Mutational analysis of a minibinder against a hydrogenase maturation protease

The target was a hydrogenase maturation protease from Acidobacteriota: MHPRSRLPPPGPGRLAARVLCLGNELLADDALGAAVAAELERLGPEGVEVVFTPLTGFYLLEHLLDTPRLVVVDTIVSGAAPPGTIRTFREEDVQTPPGGSPHYVGLFEALAAARALGLAAPGEITLLAVEAADCSTVGGAMHPAVKAALPQVVRRVLNLLNGAGG

The starting binder was a helical protein of 73 residues: DLIANMIKVMQGVIAIIEEAMKHDSPEAIEEYGKMHDLLEVAVRIFEKRYGRYMTPEDRRKFEEIKAFLASLN

Predicted structure:
Amino acid sequence: MHPRSRLPPPGPGRLAARVLCLGNELLADDALGAAVAAELERLGPEGVEVVFTPLTGFYLLEHLLDTPRLVVVDTIVSGAAPPGTIRTFREEDVQTPPGGSPHYVGLFEALAAARALGLAAPGEITLLAVEAADCSTVGGAMHPAVKAALPQVVRRVLNLLNGAGG
Amino acid sequence: DLIANMIKVMQGVIAIIEEAMKHDSPEAIEEYGKMHDLLEVAVRIFEKRYGRYMTPEDRRKFEEIKAFLASLN
Repeated sequence: MHPRSRLPPPGPGRLAARVLCLGNELLADDALGAAVAAELERLGPEGVEVVFTPLTGFYLLEHLLDTPRLVVVDTIVSGAAPPGTIRTFREEDVQTPPGGSPHYVGLFEALAAARALGLAAPGEITLLAVEAADCSTVGGAMHPAVKAALPQVVRRVLNLLNGAGG
Repeated sequence: DLIANMIKVMQGVIAIIEEAMKHDSPEAIEEYGKMHDLLEVAVRIFEKRYGRYMTPEDRRKFEEIKAFLASLN
């Protein structure tokens, strides 16, 4: 008998969910993702991996893998709502992705690539988009309304992870 | 086989890169950049996760993909 290959690399094979917080800490309101990740890590929800990354496009691909559920936190500058407004989108809702953030536009391209490559993409994806005032000023401060939304963003993430049907 | 199918997809990405390289339009330049990034990421993931599970045939094909990627720098 030919020796079988070893089991897949160690990883989050028993992960219940991952929270992927996107952003760049240097870019004003785009720092929200790092703040959300820090608070979630402090709370330490069981079976949940929290990841913050400034990566975009196909460089997100590894962060999509090996979790049954993925909650993505990102900021948008759409002008459609006041800063700090939280909107939830599921994958089926994102036939026409909301504008104002390059991060999540590349997210769904990376997800499609993961599936095409036969990689272990998540079965359930939710995007939490937070309306921002400014995601481009280097060294800019976070808008007070965006900063004030942080506790609610964290609570919405935790509620999604617990799910009414879960 | 899952690994063999993954390699075929990466070879398809190479074909897209090669076609984009024949043109100098803004669309072709953008497609080249996206597909180059995809191939770079896919090769890294594949080596890390599946390198030890490849058959000798799959390894040969994967090494050709890596050599192609290296030639783009």

The target site comprised a hydrophobic patch (Phe58, Tyr59, Leu61, Ala113, Ala116, Leu117 and Leu119) flanked by the acidic Glu62, Asp66 and Glu109. The binder's second helix covered the patch with Met35, Leu38, Val41, Ala42 and Ile45, while its Arg44, Arg49 and Lys34 paired with the respective acids. Its first helix contributed Met6 and Val9. Structures and outcomes alike were computed, and binding was never measured. Each design was made from, and compared with, the best one so far, termed the incumbent.

Design 1, D37F/R52Y, greatly decreased predicted affinity. Binder Asp37 had hydrogen-bonded to target Tyr59, whereas the phenylalanine lay against target Phe58, Tyr59 and Leu61. The binder shifted, and its Glu40 and Val41 also lost contact with target Tyr59. Position 52 made no lasting contact in either form. The new packing may have been a poor exchange for the hydrogen bonds, although the mutations were not separated.

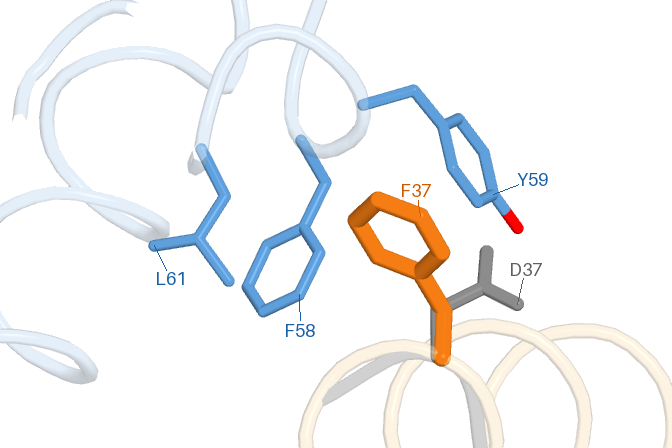
D37F beside target Phe58, Tyr59 and Leu61, with the old binder overlaid on the new pose (old side chain gray, new orange, target residues blue). Each close-up shows one of several predicted models, with close polar atoms joined by dashes; the text follows the consensus of the predictions, so the two can differ.

In design 2, K48F/R49K, predicted binding was sharply reduced. Binder Lys48 had grazed target Glu62, and binder Arg49 had rested on target Leu65 while pairing with Asp66. The variant could not be placed reliably, so weaker pairing with the acidic rim was only a possible explanation.

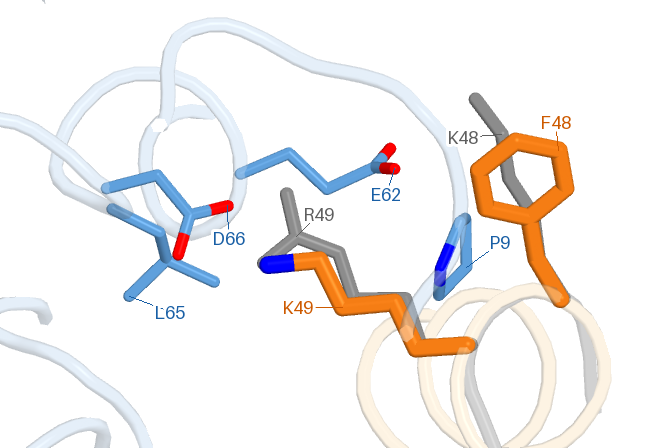
K48F/R49K superposed on the earlier pose, with target Pro9, Glu62, Leu65 and Asp66.

Design 3 carried I45L/R52E, and predicted affinity decreased. Binder Ile45 had reached target Leu61, Glu62 and Leu119, but leucine retained only Glu62. The branching of isoleucine may have fitted better, although the charge reversal at binder position 52, still out of contact, could also have contributed.

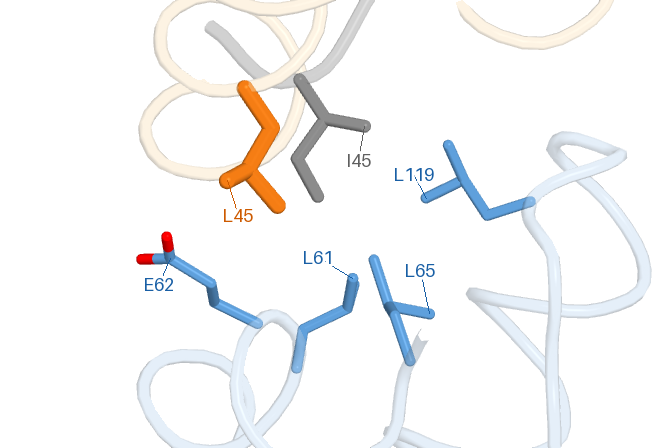
I45L with target Leu61, Glu62, Leu65 and Leu119.

With M6Y/A42L, design 4 reduced predicted binding. Binder residue 6 moved from target Gly118 to Leu117 and Leu119, and binder residue 42 stayed against target Leu117. Binder Leu38 lost target Ala113, suggesting that the added bulk disturbed neighbouring packing.

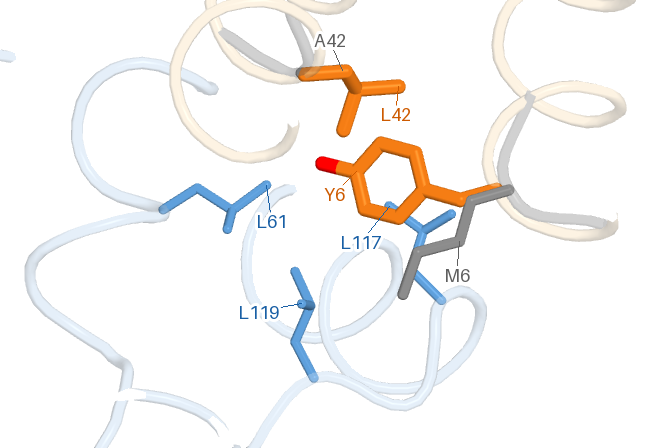
M6Y/A42L with target Leu61, Leu117 and Leu119, the old binder overlaid on the new pose.

Design 5, M54L, increased predicted affinity and became the incumbent. Neither side chain at this binder loop position engaged the target steadily, but the pose changed. Binder Asn5 gained a hydrogen bond to the backbone of target Ala116, and binder Met6 moved from target Gly118 to Leu117. Binder Ile45 and Arg49 lost target Leu61 and Leu65, respectively. Leucine presumably acted indirectly, perhaps by altering how the helices sat together.

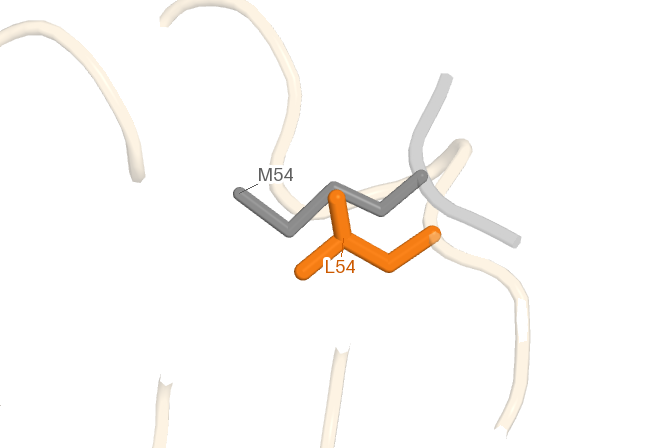
M54L, with no target residue near enough to draw.

For design 6, E40F/K48Y, the decrease in predicted affinity was large. In the incumbent, binder Glu40 hydrogen-bonded to target Tyr59, and binder Lys48 now formed a salt bridge with target Glu62. No dependable pose emerged for the variant, possibly because the aromatic rings could not replace these polar interactions.

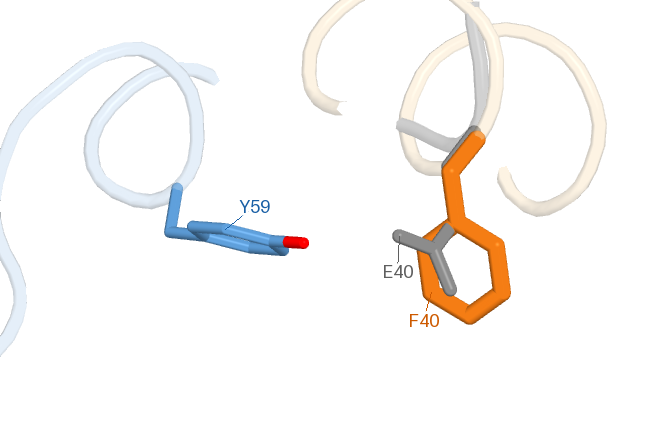
E40F superposed on the earlier pose, with target Tyr59.

Design 7 introduced V9A/K48E and strongly reduced predicted binding. Binder Ala9 still touched target Leu117, as valine had, but binder Glu48 lost the bridge to target Glu62 and may have been repelled by it. The binder shifted, and its Leu2, Asn5 and Met6 lost their contacts with target residues 116 to 118. Either mutation could have been responsible.

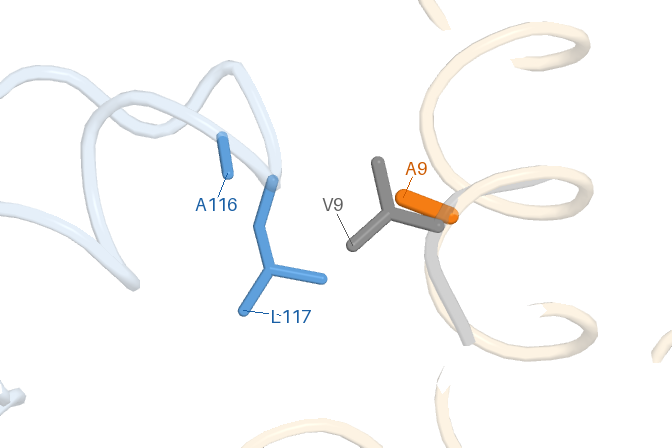
V9A with target Ala116 and Leu117, the old binder overlaid on the new pose.

In design 8, E40R/K48M, predicted affinity decreased. Binder Arg40 preserved the hydrogen bond to target Tyr59, whereas binder Met48 only brushed target Glu62. The lost salt bridge was a plausible cause, though Lys48 was never mutated alone.

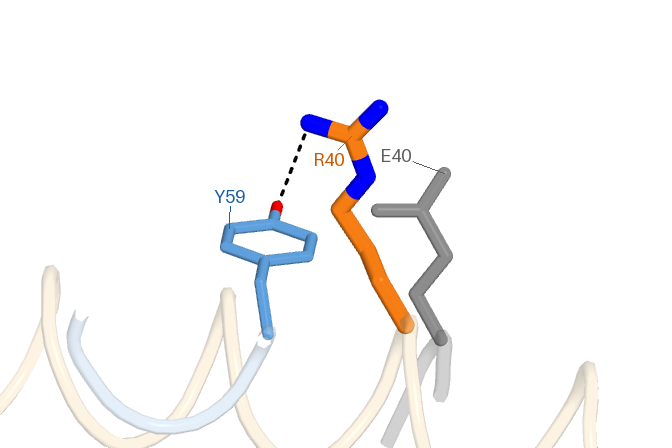
E40R with target Tyr59.

Design 9, L38V/I45V, showed much reduced predicted binding. Binder Leu38 had contacted target Phe58 and Ala113, and binder Ile45 had contacted target Glu62 and Leu119. The shorter valines may have left the hydrophobic centre underfilled, but the variant's placement was too uncertain to tell.

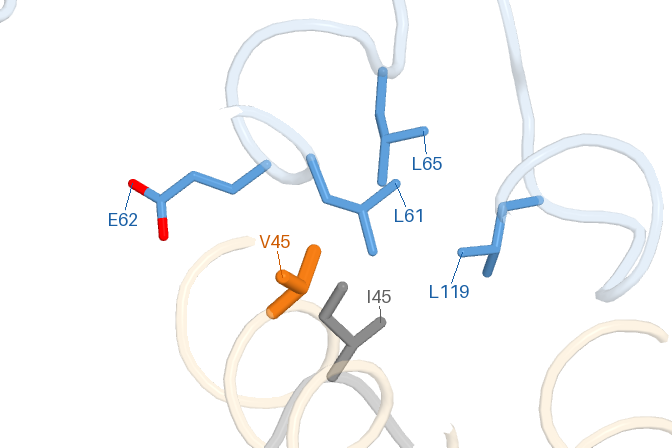
I45V with target Leu61, Glu62, Leu65 and Leu119.

H36R, in design 10, left predicted binding essentially unchanged and was not retained. Neither histidine nor arginine held a target contact, and added packing between binder Tyr53 and target Pro8 brought no evident benefit.

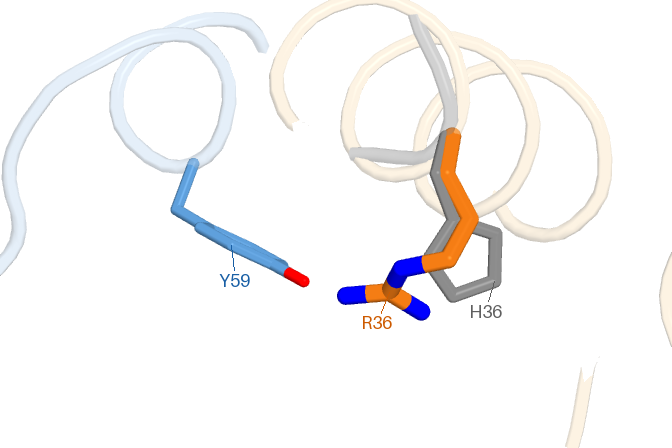
H36R with target Tyr59, the old binder overlaid on the new pose.

Design 11 combined E47Q/D58E and improved predicted binding, so both mutations joined M54L in the incumbent. In the binder's third helix, Asp58 had lacked a stable partner, but Glu58 formed a salt bridge with target Arg6, plausibly through its longer reach. That arginine also gained a salt bridge with binder Asp1 and a hydrogen bond with the backbone of binder Tyr53, while binder Tyr50 met target Leu7. Binder position 47 stayed out of contact, but a contribution from it could not be excluded.

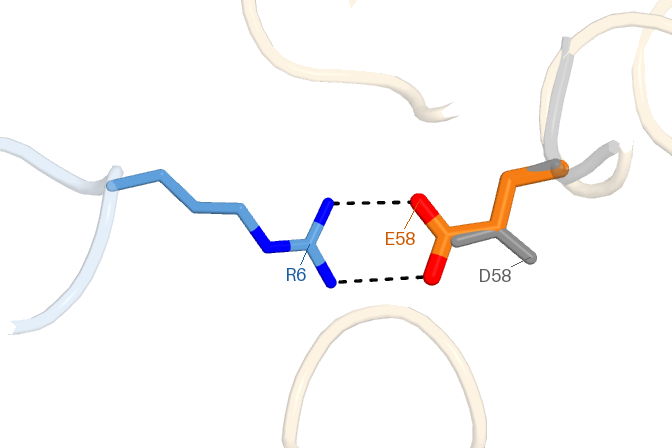
D58E with target Arg6, the old binder overlaid on the new pose.

In design 12, the reversion L54M decreased predicted affinity. Both side chains only skimmed target Arg6, and binder Arg49 regained target Leu65. The contacts did not explain the result, but it agreed with design 5, and Leu54 was kept.

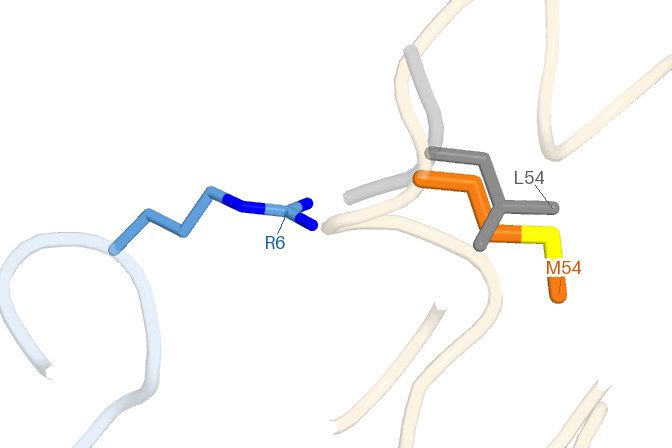
L54M with target Arg6.

With M21Q in design 13, predicted affinity stayed about the same, and the incumbent stood. This position in the binder's first helix had no persistent target contact before or after.

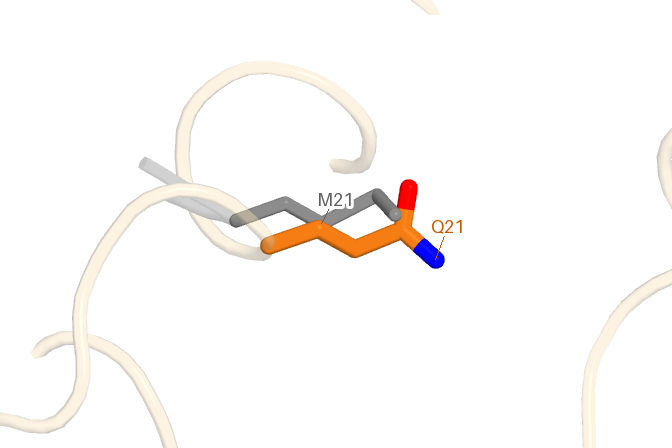
M21Q, with no target residue within drawing range.

Design 14, V9N/R49M, produced a large decrease in predicted affinity. Binder residue 9 traded packing against target Leu117 for a hydrogen bond to the Ala116 backbone. Binder residue 49 gave up its salt bridge with target Asp66 for a glancing contact with Leu119. Binder Ile45 gained target Leu61 and Leu65, but binder Leu2 and Ala42 lost target Gly118 and Leu117, respectively. The new contacts apparently did not compensate for the lost packing and charge pairing.

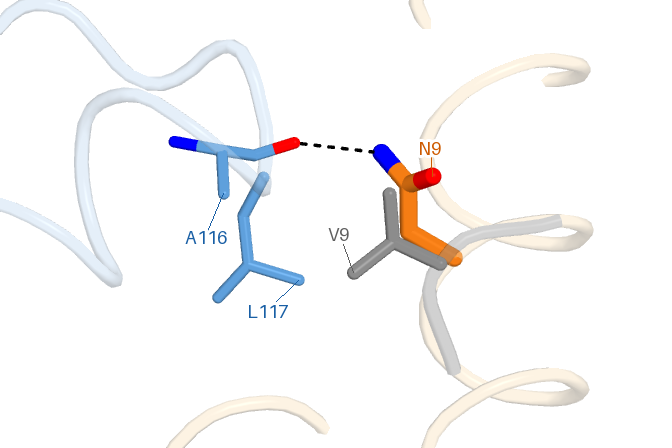
V9N with target Ala116 and Leu117.

Design 15, Q11E, made no appreciable difference to predicted binding and was not carried forward. Binder position 11 remained off the interface, and the loss of contact between binder Leu2 and target Gly118 appeared to be tolerated.

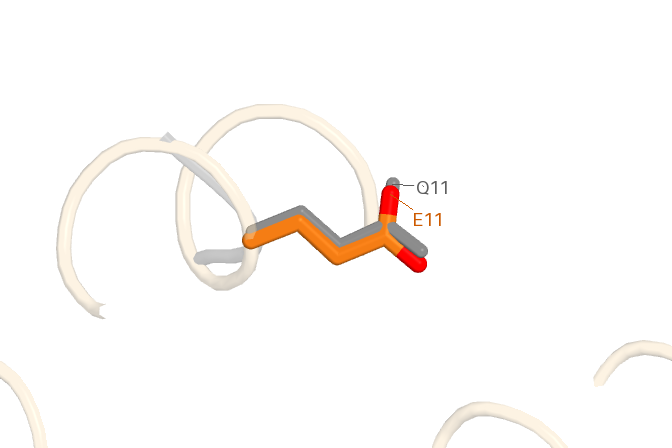
Q11E, with no target residue close enough to show.

In design 16, F46L/E64A, predicted affinity increased, and both mutations were kept. Neither binder position contacted the target consistently before or after. Binder Asn5 added a hydrogen bond to the backbone of target Leu117, while binder Tyr50 lost target Leu7. An adjustment within the binder's fold was a possible cause, but neither mutation could be credited individually.

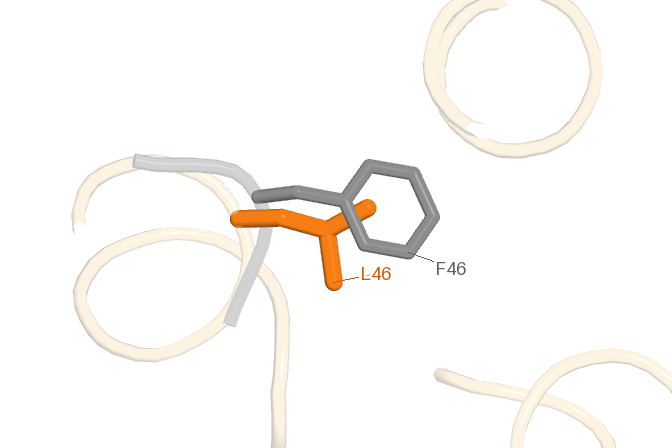
F46L, with no target residue near enough to draw.

Design 16 was the best overall, carrying F46L/E47Q/M54L/D58E/E64A. Its predicted binding was greatly improved over the start, and its interface was modelled with confidence. Its sequence was: DLIANMIKVMQGVIAIIEEAMKHDSPEAIEEYGKMHDLLEVAVRILQKRYGRYLTPEERRKFEAIKAFLASLN

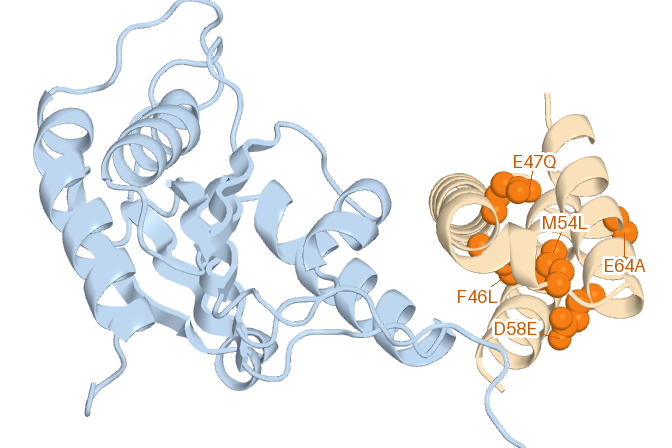
The final complex, with the target pale blue, the binder pale orange and side chains differing from the start as orange spheres.

Overall, the predictions favored a closely fitted hydrophobic centre: binder Met35 and Leu38 on target Phe58, binder Val41 on target Tyr59 and Leu61, binder Ile45 on target Leu119, and binder Met6, Val9 and the small Ala42 around target Leu117. At the rim, they favored positive side chains at binder positions 34, 48 and 49, facing target Glu109, Glu62 and Asp66, and acidic ones at binder positions 1 and 58, facing target Arg6. Hydrogen bonds linked binder Asp37 and Glu40 to target Tyr59, and binder Asn5 to the target backbone. Some of these positions were never varied, so their roles rested on modelled contacts alone.

The changes to avoid, all judged from paired mutations, were aromatic replacements of polar contacts, removal of the rim's positive charges, and changes in the size, branching or polarity of the central side chains. Predicted gains came instead from positions that initially lacked steady target contacts, with leucine at binder position 54 the only one shown to help on its own.